# Editing an antibody Fv against a VRR-NUC domain-containing protein

Our starting design was an antibody Fv that sat against the C-terminal helix and tail of its target, a VRR-NUC domain-containing protein from Bacilli.

Target: MAGPEKKIEDKIKKYLDSLGAYYLKVHGSMYQPSGTPDILACVNGRFIGIEVKRPDGKGRESALQKSKIKKIRSAGGVAFFAKSVEEVSAMLKHENVI

Starting design: VH: QVQLVQSGAEVKKPGASVKVSCKASGYTFTSSNIHWVRQAPGQGLEWMGYINPRSGNTKYAQNFQDRVTMTRDTSISTAYMELSRLRSDDTAVYYCARRALKHEDFRIEYYWGQGTTVTVSS VL: DIVMSQSPSSLSASVGDRVTITCKSSQSLYLSQYEKDALAWYQQKPGKSPKLLIYWASTRASGVPDRFSGSGSGTDFTLTISSLQPEDFATYYCQQYYAYMTFGQGTKLEIK

This is the structural model for those sequences.
């Protein structure tokens, strides 16, 4: 519960709450597709996938995570890696979600 | 070929409203947001906001928040921008614009309407 | 809001000249998700809508001649026209699309 990613994840969840988003935290499971983003959200009717990274940017991006992000984007959703609430906000604004 | 065709020029008195239309063709209308940008005579480009044609969701620039309404009619692939309580400094050319991102290679395409001149004078 | 500052406001040049126009943003335009800066350059002639020249700071749009090039990153960007042609006399704008849209005030390029 006490990792750098967890602290950022909690701030991101709080930010999503402020937007009126519906979201869930995805925990690893053998019954889920591999590479599923850490947070799945609906913001203004858009499907959003957020993979949370360490605040210092040193977290790893797996090929599988990148592939899932591309698949979400190809389906018309918005998906990205983020290490801060500022990056989440910027991407949602860039993609015209908000 | 992608086209954005706007309604014709308008002359209005202060206090009136104007509604400019932007008809899209050559692509799936609901696949991209429509932005509205204006340009006063001799001045630069000023972003007014956008509409998501699929959902109808909008975002307005602060300067226009209380006077602008953006809508669309997906059945005729048309976006609208209405500006109320017009002032003389609202005299400008009003453009609609579409940004499309190709996710395969991140190529960006921008398409602009021809512009609609709105003149506000007493 | 992201403020875009262009320099110069105007300049006079002759056919064949090399010209540069600079643009500064009030914050970084880098999107790590694309590993690119969300910065575009436009050309606008009187009575016409803007025409895209450069996007992602340095990528030429389709059909734009090789004499147009973009460079820079983060907050500092440059448009260069390597050999000015008669049809290049116009107003040029930088524009950020990191969050919404903000335009520079424009640079008017006039024939000397």
């Amino acid at each position: 519960m006490a990792g750098p990613e967890k602290k950022i994840e909690d701030k991101i969840k709080k930010y999503l709450d402020s937007l009126g988003a519906y979201y869930l935290k995805v925990h690893g499971s053998m019954y889920q597709p591999s590479g599923t983003p850490d947070i799945l959200a609906c913001v203004n009717g858009r499907f959003i996938g957020i993979e949370v990274k360490r605040p210092d940017g040193k977290g790893r991006e797996s090929a599988l995570q990148k592939s899932k992000i591309k698949k979400i984007r190809s389906a018309g959703g918005v998906a990205f890696f983020a290490k801060s609430v500022e990056e989440v906000s910027a991407m949602l604004k860039h993609e015209n979600v908000i | 070929q992608v086209q954005l065709v706007q309604s014709g020029a308008e002359v209005k008195k202060p206090g009136a409203s104007v509604k400019v239309s932007c008809k899209a063709s050559g692509y799936t209308f609901t696949s991209s947001n429509i932005h509205w940008v204006r340009q006063a005579p001799g001045q630069g480009l000023e972003w007014m906001g956008y509409i998501n044609p699929r959902s109808g969701n909008t975002k307005y620039a602060q300067n226009f928040q209380d006077r602008v309404t953006m809508t669309r009619d997906t059945s005729i692939s048309t976006a609208y921008m209405e500006l109320s309580r017009l002032r003389s400094d609202d005299t400008a050319v009003y453009y609609c614009a579409r940004r499309a991102l190709k996710h395969e290679d991140f190529r960006i395409e921008y398409y602009w309407g021809q512009g609609t001149t709105v003149t506000v004078s007493s | 809001d992201i403020v875009m500052s262009q320099s110069p406001s105007s300049l006079s040049a002759s056919v064949g000249d090399r010209v540069t126009i600079t643009c500064k943003s009030s914050q970084s335009l880098y999107l790590s998700q694309y590993e690119k800066d969300a910065l575009a350059w436009y050309q606008q002639k009187p009575g016409k809508s803007p025409k895209l020249l450069i996007y992602w700071a340095s990528t030429r749009a389709s059909g734009v001649p090789d004499r147009f090039s973009g460079s820079g990153s983060g907050t500092d960007f440059t448009l260069t026209i390597s050999s000015l042609q008669p049809e290049d006399f116009a107003t040029y704008y930088c524009q950020q699309y990191y969050a919404y849209m903000t335009f520079g005030q424009g640079t008017k390029l006039e024939i000397k």

Every structure and binding outcome you will meet here was predicted by computer rather than measured. Binder residues carry H: or L: for the heavy or light chain, target residues have no prefix, and numbering is sequential along each chain.

The heavy chain held the tail: H:N33, H:H35 and H:Y50 hydrogen-bonded to N96, while H:R99 and H:N57 bonded to the backbones of H94 and N44, respectively. The light chain covered the helix, with L:L31 and L:Y97 against H94, and L:A99 and L:Y100 against K93. Each design was made from the best one so far, which I'll call the baseline.

## Design 1: H:N33R/H:N57D/L:L31D/L:Y100P

Predicted affinity after H:N33R/H:N57D/L:L31D/L:Y100P was greatly reduced. The original residues had touched N96, N44, H94, K93 and I98, whereas the variant could not be placed reliably. New charges and a proline may have disturbed too much at once, but we cannot blame any one edit. The starting design remained the baseline.

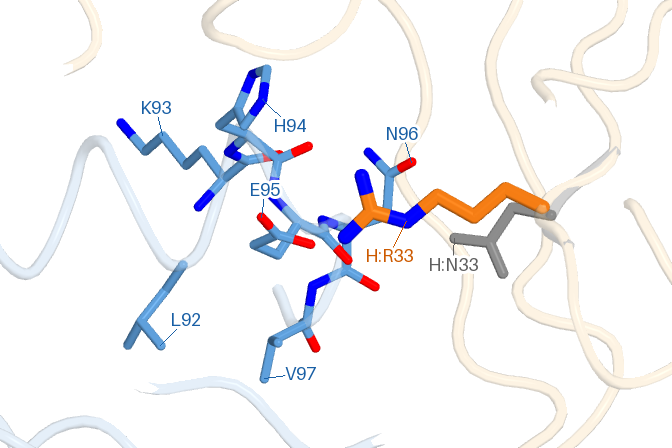
H:N33R, laid onto the earlier pose near target residues L92 to V97, with the old side chain gray, the new one orange and the target blue. The close-ups each come from a single predicted structure, whose polar contacts are dashed; the text follows the consensus of the predictions, so the two can differ.

## Design 2: L:Q33F

Introduced into this binder, L:Q33F was a large improvement for predicted binding. The glutamine, in CDR-L1, had rested on F80 and M91 and hydrogen-bonded to the F81 backbone. Phenylalanine gave up that bond but extended the packing to I69, R73 and F81, which suggests that this largely hydrophobic patch suited a nonpolar ring. Next door, L:S32 gained a hydrogen bond to E87, and L:Y34 one to R73. This became the baseline.

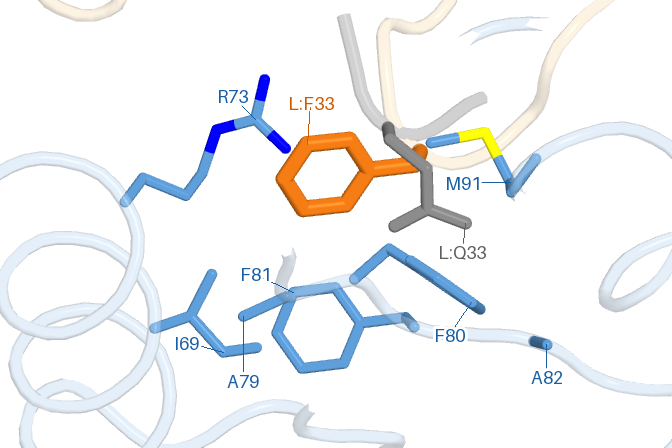
L:Q33F with target residues I69, R73, F80, F81 and M91.

## Design 3: H:R99L

H:R99L likely made a poorer binder than the baseline and was dropped. The CDR-H3 arginine had bonded to the H94 backbone, while leucine, whose side chain cannot hydrogen-bond, found no lasting contact. The binder moved, and H:Y50 lost its bond to the I98 backbone, so the arginine may have helped set the orientation.

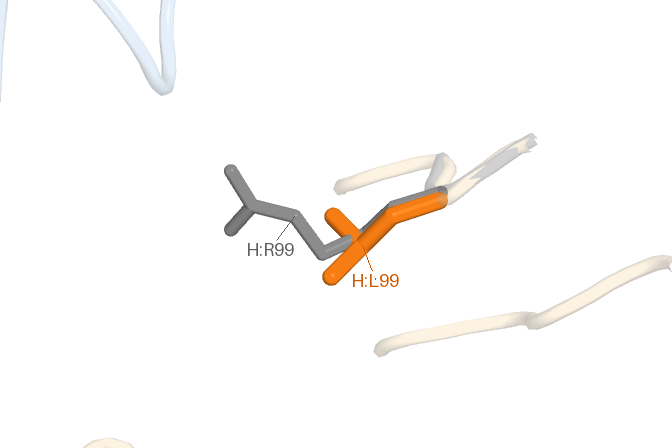
H:R99L, with the old binder laid onto the new pose and no target residue near enough to draw.

## Design 4: L:Y100R

For L:Y100R, the computed effect on binding was essentially nil, and the baseline stood. The CDR-L3 tyrosine had leaned on K93; arginine made no stable contact. Several hydrogen bonds vanished, including that from H:R99 to H94, while others appeared, such as H:Y50 to N96 and the L:Y98 backbone to H94. Perhaps these exchanges balanced out.

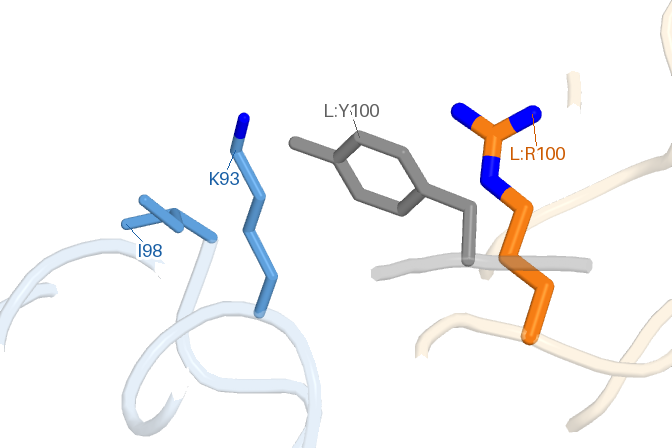
L:Y100R with target residues K93 and I98.

## Design 5: H:N33S/L:A99Q

What H:N33S/L:A99Q did to modelled binding was strengthen it. In CDR-H1, serine stayed against N96 without the asparagine's hydrogen bond. In CDR-L3, glutamine lay against K93 as alanine had, and elsewhere L:Y34 gained packing with R73. These modest changes don't clearly explain the gain or tell us which edit mattered. Both entered the baseline.

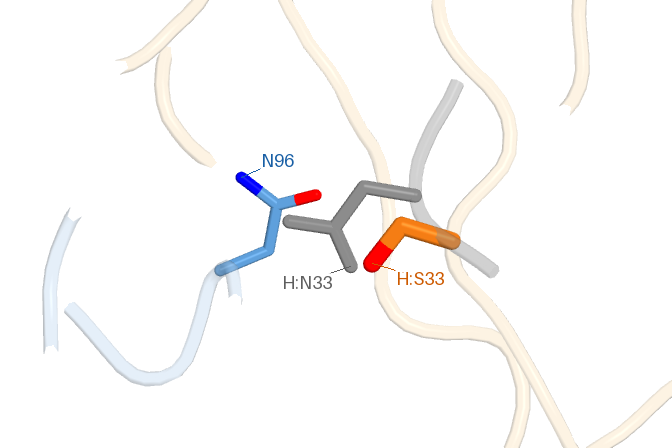
H:N33S beside target residue N96.

## Design 6: L:L31Y/L:Q99N

As a variant of the baseline, L:L31Y/L:Q99N was predicted to be a much weaker binder, and it was set aside. Where leucine had touched just H94, tyrosine added a hydrogen bond to it and reached A90 and M91. The shorter asparagine only grazed K93. Meanwhile H:S33, H:H35 and H:Y50 all lost contacts with N96, so the local gain may have cost the heavy chain its grip on the tail.

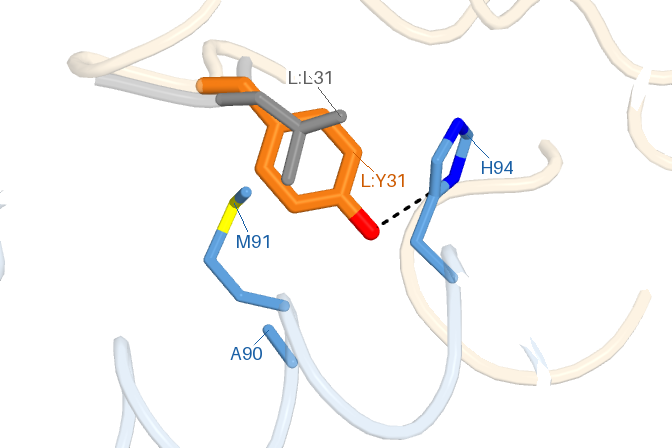
L:L31Y with target residues A90, M91 and H94.

## Design 7: H:S33N/H:R99E/L:F33E/L:Q99N

Expected affinity after H:S33N/H:R99E/L:F33E/L:Q99N was reduced, so the baseline held. The glutamates formed salt bridges, H:E99 with K93 and L:E33 with R73, and both asparagines made hydrogen bonds. But the binder shifted, the ring's packing against I69 and F81 disappeared, and H:H35 let go of N96. Pairing charges apparently did not make up for that.

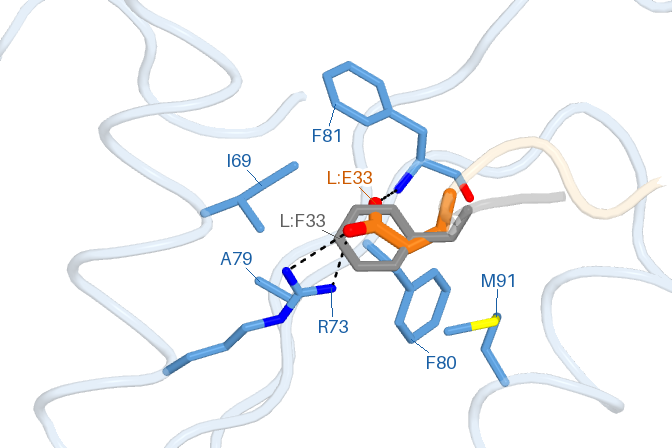
L:F33E with target residues I69, R73, F80, F81 and M91.

## Design 8: H:Y50V/H:N52T/H:N57Y/L:W56Q

Introduced together, H:Y50V/H:N52T/H:N57Y/L:W56Q were a setback for predicted binding and were not kept. In CDR-H2, H:T52 and H:Y57 settled against I98, but the small valine lost the hold that H:Y50 had on N96 and the I98 backbone. L:W56Q removed only a faint touch on H94. The bonds from H:H35 to N96 and L:Y34 to R73 also went. Losing H:Y50 is a plausible cause, though that edit was never tried alone.

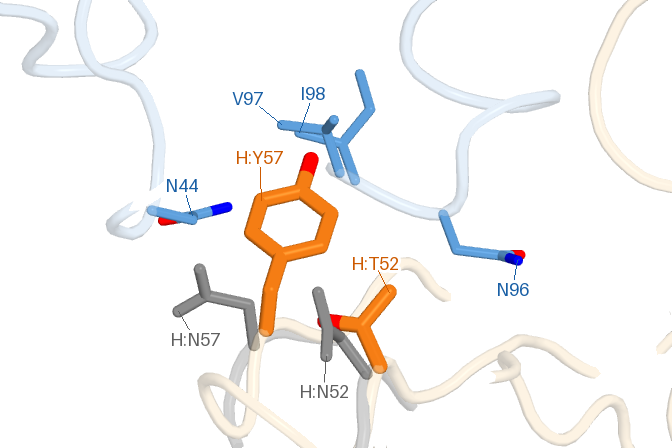
H:N52T/H:N57Y near target residues N44, N96 and I98, with the old binder laid onto the new pose.

## Design 9: L:F33Y/L:Y100Q

With L:F33Y/L:Y100Q, the Fv was likely a far poorer binder than the baseline, which stayed. One edit added a hydroxyl to the ring lying against F80 and M91; the other removed the tyrosine contacting K93 and I98. Burying a hydroxyl can be costly, but with no dependable model of the complex, that is only a guess.

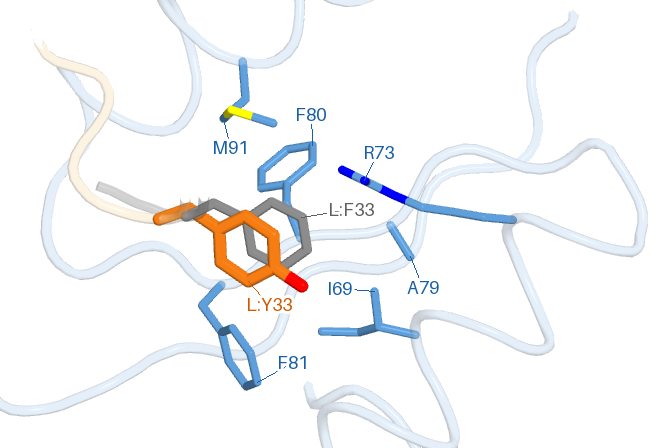
L:F33Y with target residues I69, R73, F80, F81 and M91.

## Design 10: H:H103S

The predicted effect of H:H103S on binding was neutral. This CDR-H3 histidine had rested on S74, and serine merely brushed K70 and S74. The ring's contact therefore seemed to contribute little, and the baseline was unchanged.

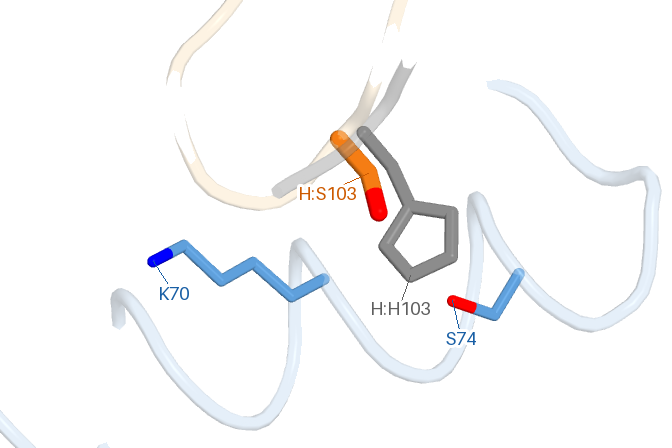
H:H103S with target residues K70 and S74.

## Design 11: L:S32T

L:S32T left computed binding about where it was. Threonine preserved the serine's hydrogen bond to E87 and, being a methyl group larger, also packed against that residue. The extra contact brought no clear benefit, so the baseline kept serine.

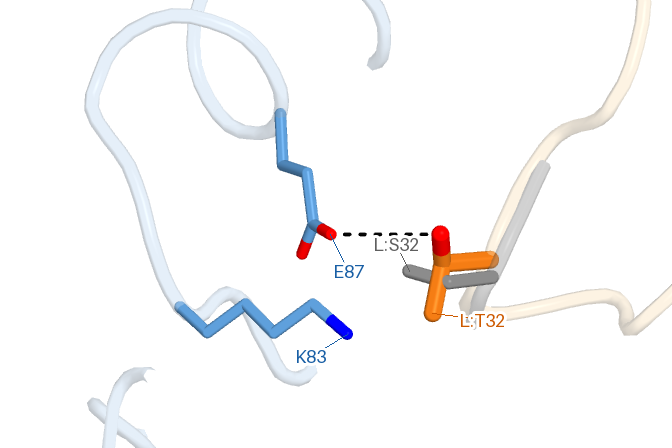
L:S32T with target residues K83 and E87.

## Design 12: H:S33N/H:R99T/H:I108L/L:S32F

The variant H:S33N/H:R99T/H:I108L/L:S32F was modelled as a much weaker binder and was discarded. L:F32 reached K53, F81 and K83 and bonded to E87 through its backbone. However, H:T99 lost the arginine's bond to H94, H:N33 only skimmed the tail, and the repositioned binder lost contacts from H:H35 and H:Y50 to N96. Neither H:I108 nor its replacement engaged the target. Again, new light-chain packing came with a looser hold on N96.

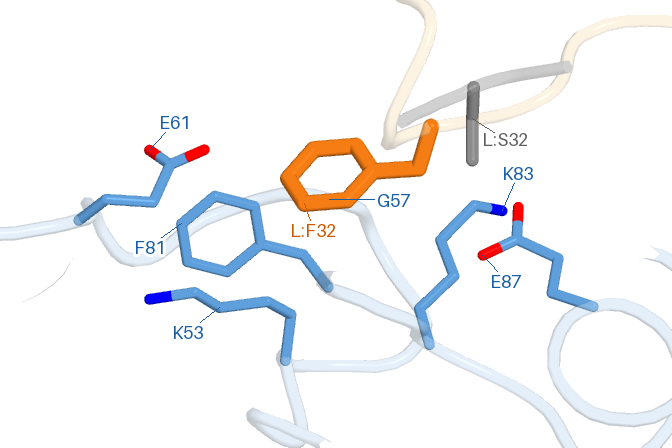
L:S32F with target residues K53, F81, K83 and E87.

## Design 13: H:L101F/L:F33L/L:Y97F/L:Y98W

After H:L101F/L:F33L/L:Y97F/L:Y98W, predicted affinity fell sharply, and the baseline stood. H:L101 had hardly reached R73, but L:F33 had covered the hydrophobic patch, and L:Y97 and L:Y98 had lain against H94 and A90. Although the replacements were all hydrophobic, no trustworthy pose emerged. Shape may have mattered, but we have no new contacts to check.

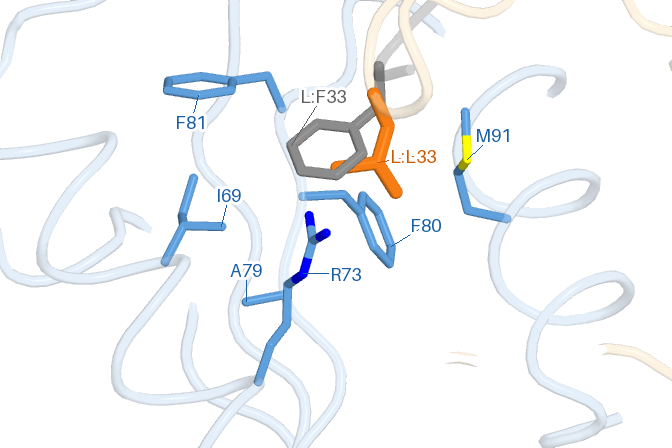
L:F33L with target residues I69, R73, F80, F81 and M91.

## Design 14: H:N52S/H:R99L/H:E104T/L:S32I

In this binder, H:N52S/H:R99L/H:E104T/L:S32I was a step back for expected binding and was not adopted. H:S52 gained a hydrogen bond to N96, L:I32 spread over K53, F81, A82, K83 and E87, and H:E104T made no lasting contact before or after. As in design 3, H:L99 lost the bond to H94 and the binder moved, so that edit could account for the decline. The bond from H:H35 to N96 broke too.

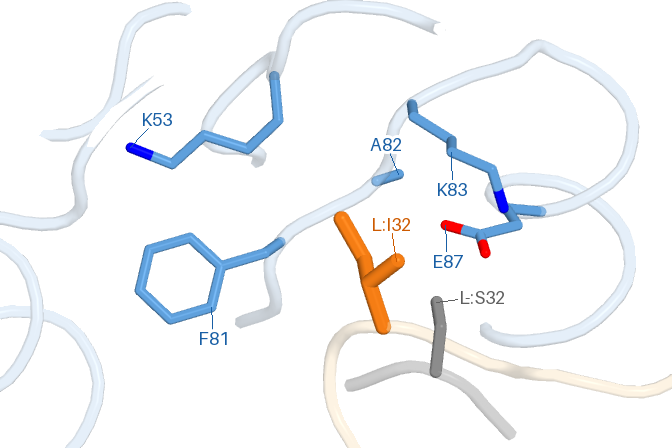
L:S32I with target residues K53, F81, A82, K83 and E87.

## Design 15: H:H103E/L:Y100W

H:H103E/L:Y100W likely gave a much poorer binder than the baseline and went no further. Glutamate lost the histidine's contact with S74. Tryptophan stayed on K93 but lacked the tyrosine's bond to the I98 backbone, and H:S33, H:H35 and H:Y50 lost contacts with N96. The bulkier ring may have unsettled the tail, although the new charge could share the blame.

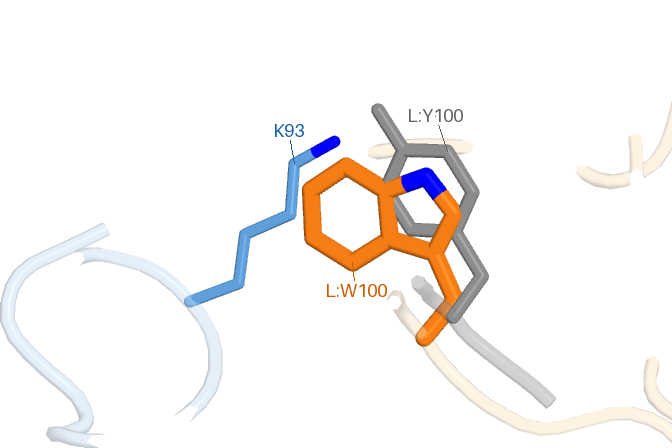
L:Y100W beside target residue K93, with the old binder laid onto the new pose.

## Design 16: H:N57Y/H:H103S/H:R107T/L:S32T

For H:N57Y/H:H103S/H:R107T/L:S32T, the computed effect on binding was favorable, making this the baseline. Where asparagine had scarcely met N44, H:Y57 packed against both N44 and I98, and L:Y100 also closed onto I98. H:S103 lay against R73 and hydrogen-bonded to S74, L:T32 held E87, and H:T107, like the arginine, had no steady partner.

H:H103S and L:S32T had each been neutral alone, so it is tempting to credit the tyrosine. Yet H:N57Y also appeared in the poorer design 8, where H:Y50 was missing, and H:R107T was never isolated. We can only credit the combination.

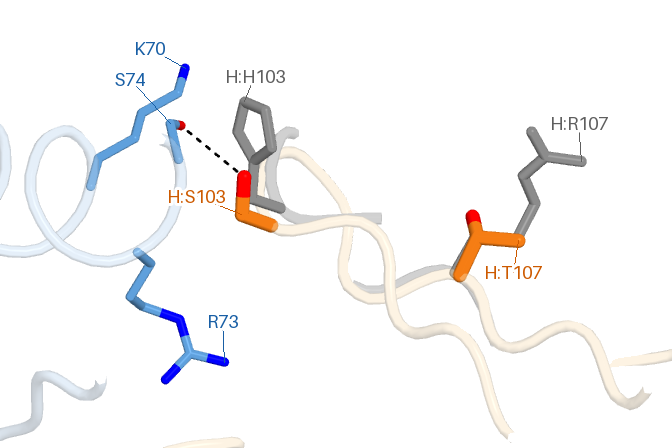
H:H103S/H:R107T with target residues K70, R73 and S74.

## Design 17: H:K102N

What H:K102N did to predicted binding was leave it much as it was. Neither lysine nor asparagine at this CDR-H3 position held on to the target, which probably explains why removing the charge mattered little. The edit was not kept.

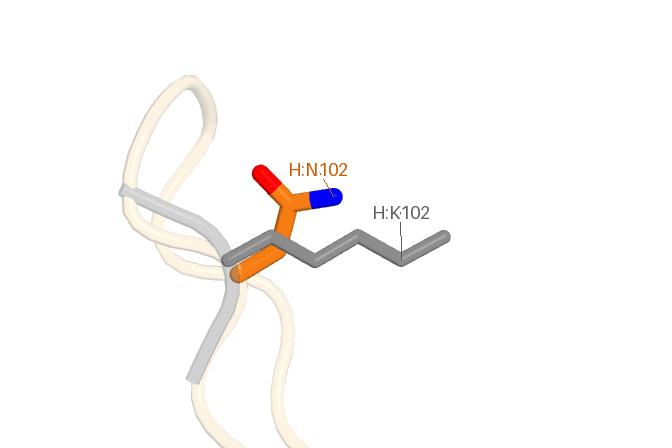
H:K102N, with no target residue near enough to draw.

## What the predictions favored

The best design overall was design 16, predicted to bind far better than the start and modelled with a confident interface. It carried H:N33S/H:N57Y/H:H103S/H:R107T and L:S32T/L:Q33F/L:A99Q.

Final design: VH: QVQLVQSGAEVKKPGASVKVSCKASGYTFTSSSIHWVRQAPGQGLEWMGYINPRSGYTKYAQNFQDRVTMTRDTSISTAYMELSRLRSDDTAVYYCARRALKSEDFTIEYYWGQGTTVTVSS VL: DIVMSQSPSSLSASVGDRVTITCKSSQSLYLTFYEKDALAWYQQKPGKSPKLLIYWASTRASGVPDRFSGSGSGTDFTLTISSLQPEDFATYYCQQYYQYMTFGQGTKLEIK

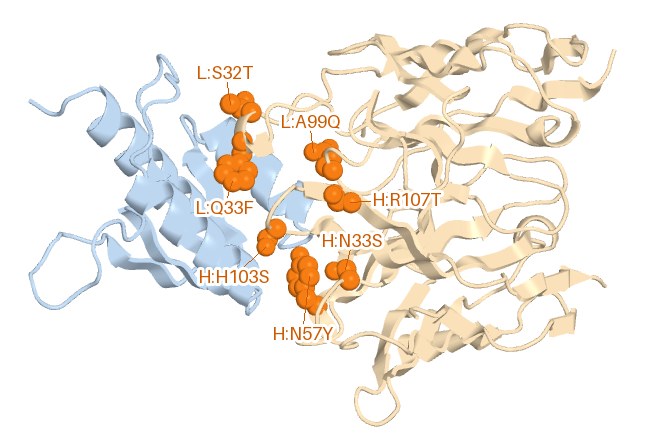
The whole final complex, with the target pale blue, the binder pale orange and side chains that differ from the start as orange spheres.

So what did this target want? Most clearly, the predictions favored a nonpolar aromatic ring, L:F33, on the patch formed by I69, R73, F80, F81 and M91. Beside it, they accepted serine or threonine facing E87, and the best design kept L:L31 and L:Y97 against H94, with L:Q99 and L:Y100 against K93.

At the tail, they favored a small H:S33 alongside the hydrogen-bonding H:H35 and H:Y50 around N96, an aromatic H:Y57 against N44 and I98, and the long, polar H:R99 reaching the H94 backbone. Of these, only the arginine was tested alone. H:K102 and H:H103 each tolerated a smaller, neutral polar residue.

The predictions argued against replacing H:R99 or L:F33, or breaking the bond from H:H35 to N96, since every design that did so fared worse. Bulkier residues at light positions 31 and 32 (tyrosine at the first, phenylalanine or isoleucine at the second) and proline, glutamine or tryptophan in place of L:Y100 also call for caution, though each came with other edits. New packing was favored only when the existing hold on N96 survived.